# Reading a minibinder interface, one change at a time

The target is a DUF3284 domain-containing protein from Ligilactobacillus saerimneri.

Target sequence: MKLTTRINVSADYLFTRLVDVLLYDILRQTNRALTLNDLEGFEYQTDYGTERVVTRISNVQPGRGYRIDMRDSQGRIKFIERLKLRALRPDQVEVQLCKATSTTWYNPVRWGQELLYRHNLKKMLRTFEYGY

Starting binder sequence: MSLEEFVEEKVREIVEKKYPKPGYPPPQNRVMRDVAAELEKEGLLSNENIKKALKIFEGSGYFPYDFL

All structures and binding outcomes here are computed predictions, not experimental measurements.

## The binder's first loop and helix 2

How should G23I rank against the starting design? About level in predicted binding. The binder's loop residue Gly23 only grazes target Tyr130, and isoleucine likewise just brushes Gly131. Elsewhere, binder Asn47 gains contact with target Asn31, while binder Arg33 leaves target Thr35. The starting design remains the current lead.

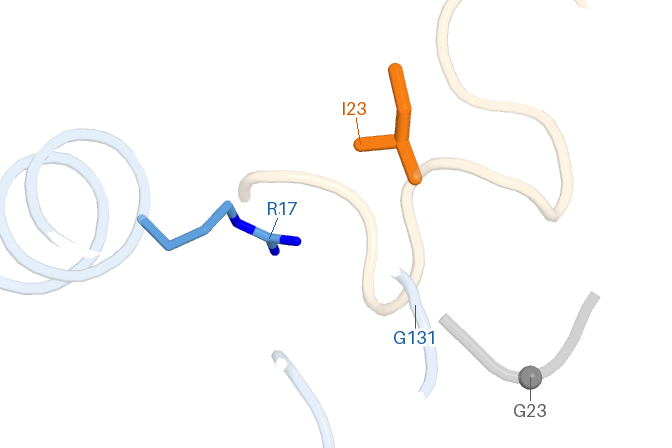
G23I is shown near target Arg17 and Gly131, with the old side chain gray, the new one orange and target residues blue. These views use one predicted model apiece and draw its polar contacts as dashes; only those that persist from model to model count as bonds in the text.

Is P22I good or bad for binding? Bad, by prediction. Binder Pro22 makes only glancing contact with target Tyr130, yet the mutant cannot be placed reliably on the target. Proline's rigid ring may help shape this loop.

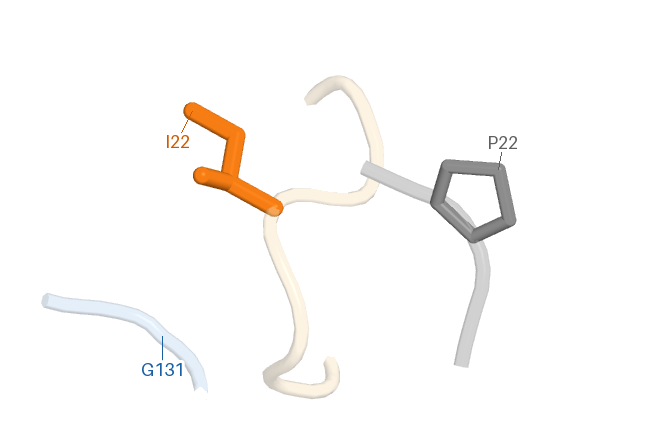
P22I is shown with target Gly131.

Would you expect R30I to destabilise the complex? Yes, it is predicted to. Arg30, on binder helix 2, forms a salt bridge with target Asp20. Isoleucine has no charge to offer that acid, which may be one reason the mutant finds no convincing docked position.

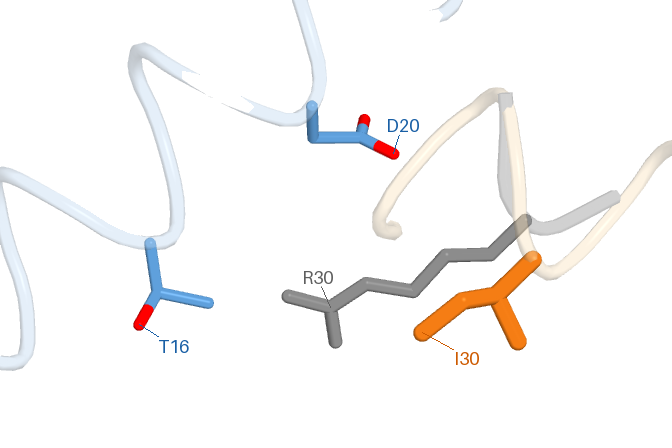
R30I is shown with target Thr16 and Asp20.

Does P27M gain or lose affinity? It is predicted to lose. Binder Pro27 sits just before helix 2, lightly touching target Arg17 and Asp20. With flexible methionine there, the binding mode becomes uncertain, perhaps because the loop loses a useful restraint.

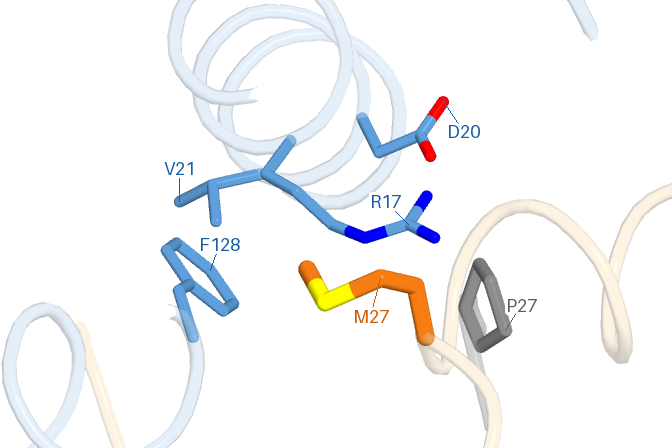
P27M is shown with target Arg17, Asp20, Val21 and Phe128.

Where should R33F rank against the current lead? Below it in modelled binding. Arg33, on binder helix 2, rests against target loop residues Ala33 and Thr35. The mutant has no dependable placement, suggesting that a bulky ring cannot replace the long, charged side chain.

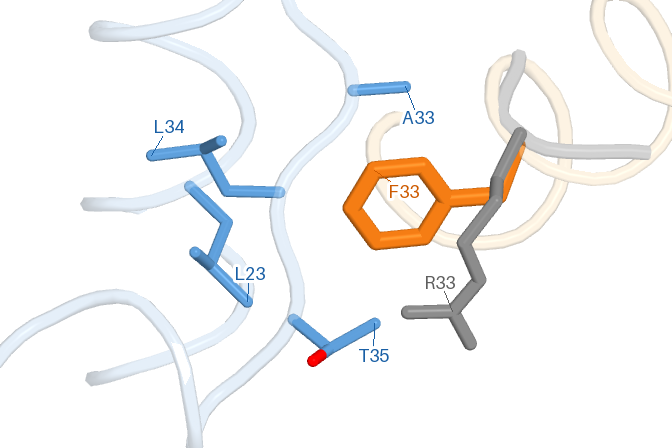
R33F is shown with target Leu23, Ala33, Leu34 and Thr35.

Does Y24I help or hurt binding? Neither, in the prediction. The binder's loop residue Tyr24 hydrogen-bonds to target Tyr13 and Arg17 and lies against Arg17, Thr127, Tyr130 and Gly131. Isoleucine keeps only the Tyr130 and Gly131 contacts, so tyrosine's hydrogen bonds seem to bring little net benefit. The starting design still leads.

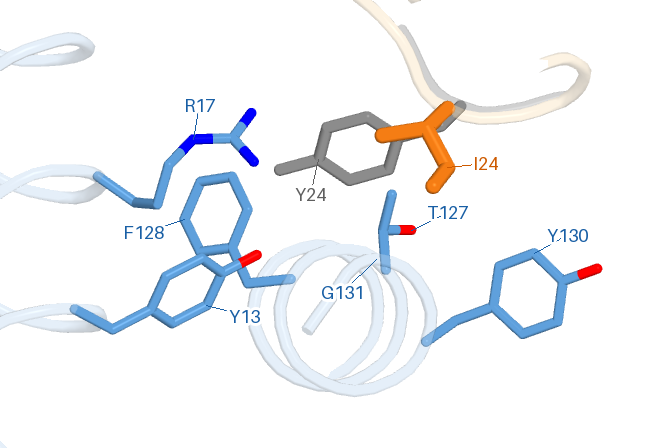
Y24I is shown with target Tyr13, Arg17, Thr127, Tyr130 and Gly131.

## The binder's C-terminal tail

Would D66P make the complex less stable? No, it is predicted to stabilise it, and this mutant becomes the current lead. Binder Asp66 forms a salt bridge with target Lys123, whereas proline makes no lasting target contact.

The interface also shifts elsewhere. Backbone hydrogen bonds appear from binder Pro22 to target Tyr130 and from binder Gln28 and Asn29 to target Asp20. Asp20 loses its earlier hydrogen bond with binder Asn29 and its salt bridge with binder Arg30, and binder Tyr24 leaves target Thr127. Proline may stiffen the tail favorably, but the local contacts do not explain the gain.

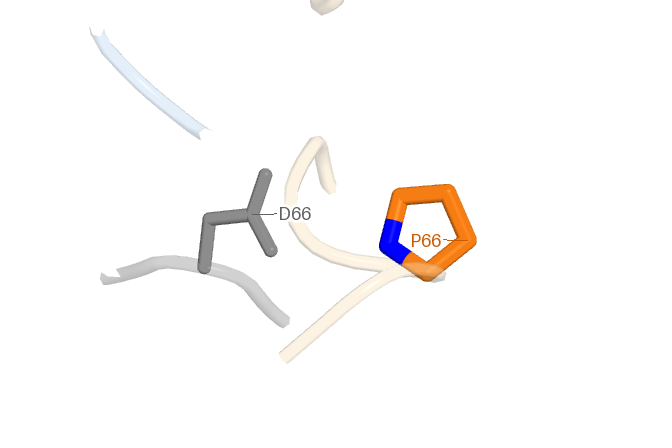
D66P is shown with no target residue close enough to draw.

Does adding F67Q raise or lower affinity? It lowers predicted affinity. Binder Phe67 leans on target Lys123, while glutamine scarcely reaches Asn120. The contact shifts that accompany D66P elsewhere also reverse. A broad, nonpolar ring probably suits lysine's hydrocarbon stem better than an amide does.

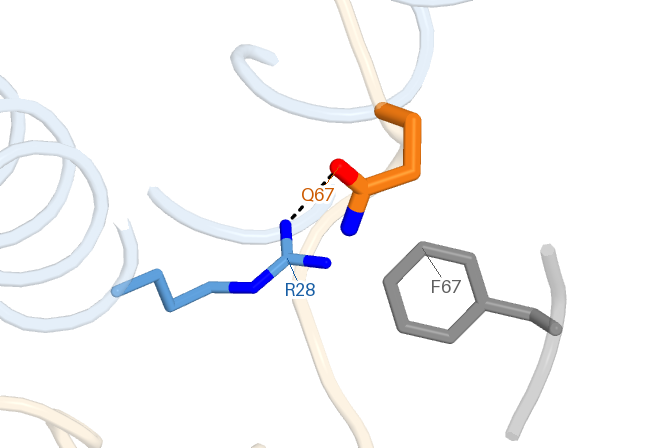
F67Q is shown with target Arg28.

## Around target Asp20, Asn31 and Arg17

How should N29Q rank against the current lead? Far below it in predicted binding. Asn29, on binder helix 2, makes a backbone hydrogen bond to target Asp20 and nestles among Asp20, Leu23 and Tyr24. Glutamine keeps the amide but yields no trustworthy complex, so its extra carbon may be too much for this space.

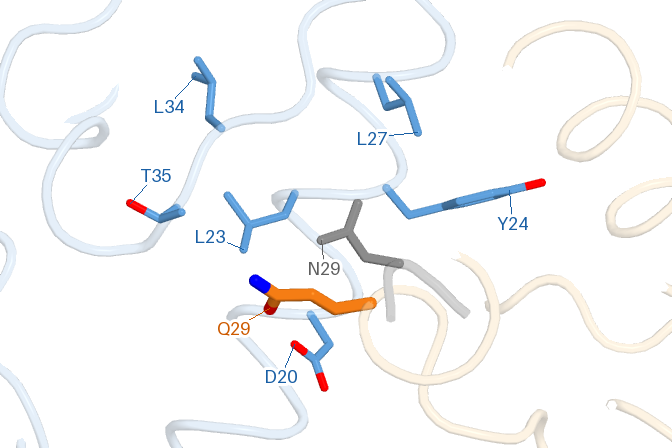
N29Q is shown with target Asp20, Leu23, Tyr24 and Leu27.

Is N47T good or bad for binding? Very bad, as computed. In the current lead, Asn47 on binder helix 3 sits against target Asn31, hydrogen-bonding through both backbone and side chain. The mutant's position on the target is unresolved. Shorter, branched threonine plausibly cannot reproduce that geometry.

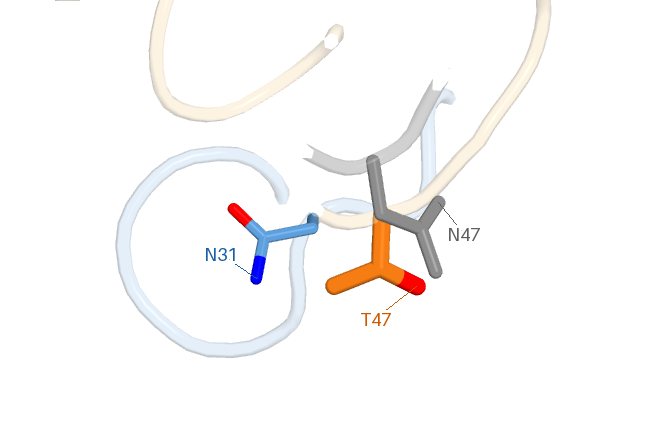
N47T is shown with target Asn31.

Would you expect Y24E to destabilise the complex? No, it is predicted to be far more stable, and the current lead becomes Y24E + D66P. Binder Tyr24 hydrogen-bonds to target Tyr13 and Arg17. Glutamate keeps the Tyr13 bond and the contact with target Gly131, and forms a salt bridge with Arg17.

Nearby, binder Lys21 moves its hydrogen bond from the backbone of target Tyr130 to that of Tyr132, and binder Pro22 loses its bond to Tyr130. Since uncharged isoleucine only matches tyrosine in the starting design, charge pairing is the likely advantage.

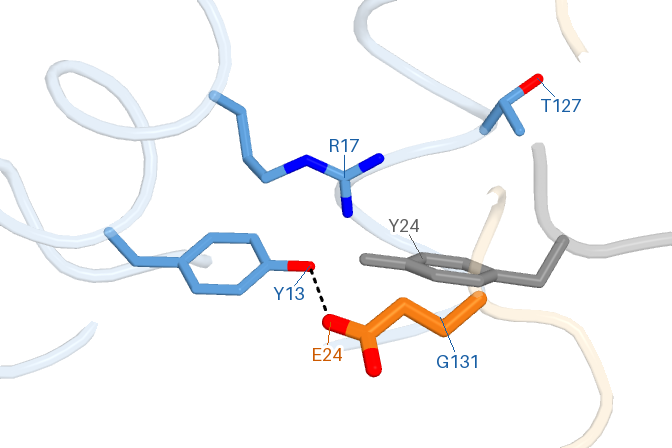
Y24E is shown with target Tyr13, Arg17, Thr127 and Gly131.

## Binder helices 2 and 3

Does R33M gain or lose affinity against the current lead? It is expected to lose a great deal. Binder Arg33 now hydrogen-bonds to the backbone of target Ala33, and the mutant has no reliable binding mode. Neither methionine nor phenylalanine can donate that side-chain bond, which suggests arginine's polar tip matters.

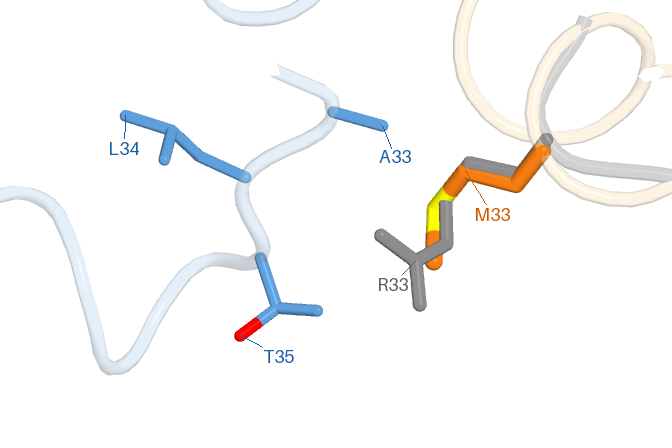
R33M is shown with target Ala33, Leu34 and Thr35.

Where should R30K rank? Far below the current lead in modelled binding. Binder Arg30 here makes a backbone hydrogen bond to target Asp20, and the lysine mutant cannot be docked with confidence. That bond alone does not explain the loss. With isoleucine also unfavorable, the position seems to need arginine's shape or hydrogen-bonding pattern, beyond mere positive charge.

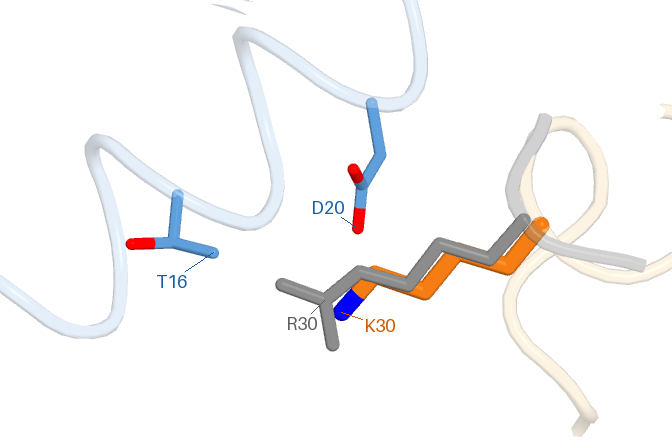
R30K is shown with target Thr16 and Asp20.

Is K51T helpful or harmful? Neither, by prediction, so the current lead stays. Lys51, on binder helix 3, rests on target Asn31, which threonine only skims. Meanwhile, target Asp20 trades backbone hydrogen bonds from binder residues 28 to 30 for a side-chain bond with Asn29 and a salt bridge with Arg30. Lysine's contact appears dispensable.

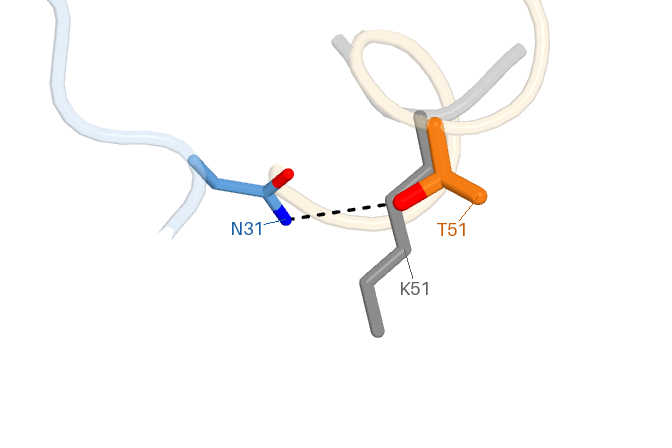
K51T is shown with target Asn31.

## Facing target Tyr24

Would Q28P destabilise the complex? No, the modelled complex is more stable, and Q28P joins the current lead. Both glutamine and proline at this binder position lie against target Tyr24. Proline cannot donate glutamine's backbone hydrogen bond to target Asp20, and binder Asn29 and Arg30 switch to holding Asp20 through their side chains.

A similar switch accompanies K51T without benefit, so it is probably not the whole explanation. Proline often suits the first turn of a helix and may steady helix 2 here.

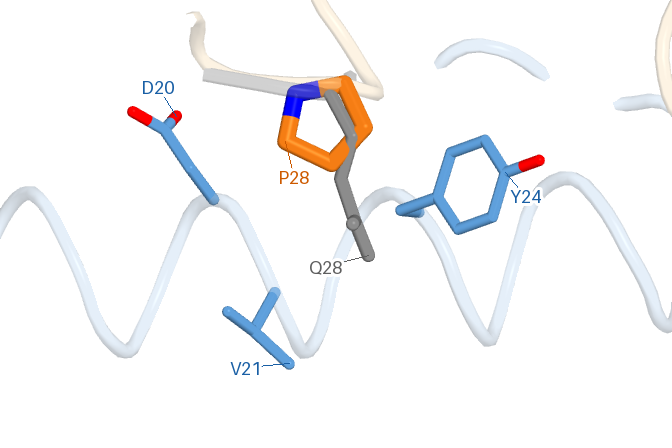
Q28P is shown with target Asp20, Val21 and Tyr24.

Does F57Y gain or lose affinity? Its predicted affinity falls sharply. Phe57, on binder helix 3, presses against target Tyr24, whereas tyrosine hardly meets it. Binder Asn47 gains a hydrogen bond to target Asn31, but binder Lys21 loses its bond to target Gly131, and binder Glu24 loses its Tyr13 bond and Gly131 contact. The added hydroxyl may fit poorly enough to shift the binder.

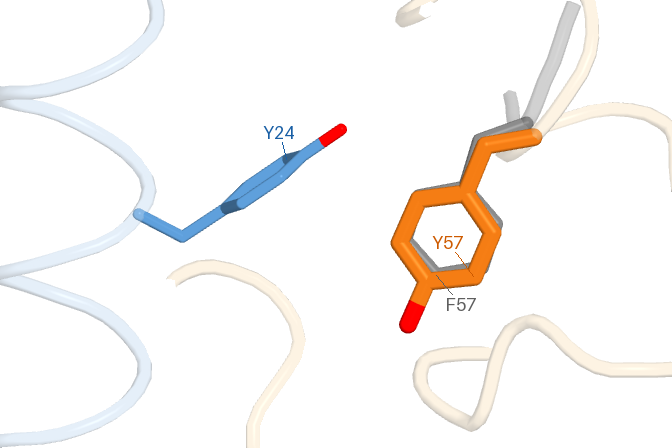
F57Y is shown with target Tyr24.

## What the target wants from a binder

The best design is Y24E + Q28P + D66P, predicted with a confident interface to bind far better than the start.

Its sequence: MSLEEFVEEKVREIVEKKYPKPGEPPPPNRVMRDVAAELEKEGLLSNENIKKALKIFEGSGYFPYPFL

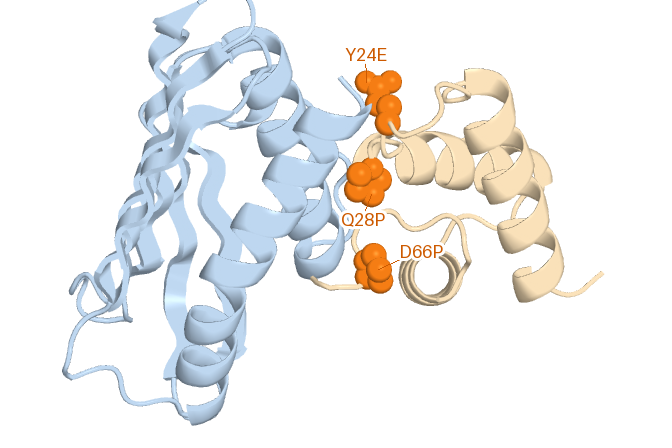
The whole final complex shows the target in pale blue, the binder in pale orange and the side chains changed by Y24E + Q28P + D66P as orange spheres.

The predictions favor precisely matched polar partners: binder Glu24 for target Arg17 and Tyr13, binder Asn29 and Arg30 for target Asp20, binder Arg33 beside target Ala33, and binder Asn47 for target Asn31.

They also favor largely nonpolar surroundings for target Tyr24, supplied by binder Pro28, Leu54, Phe57 and Phe63, and a nonpolar ring at binder position 67 near target Lys123 and Met124. Binder Glu58 pairs with target Arg28, and binder Tyr65 bonds to target Arg17, though these, like Leu54 and Phe63, are untested. Proline is favored at binder positions 22, 27, 28 and 66, probably for backbone shape, while positions 23 and 51 tolerate the changes tried.

The predictions argue against replacing binder Arg30 or Arg33 with hydrophobic residues, and against assuming that similar side chains are interchangeable: N29Q, R30K, N47T and F57Y all look mild, yet each carries a large predicted loss.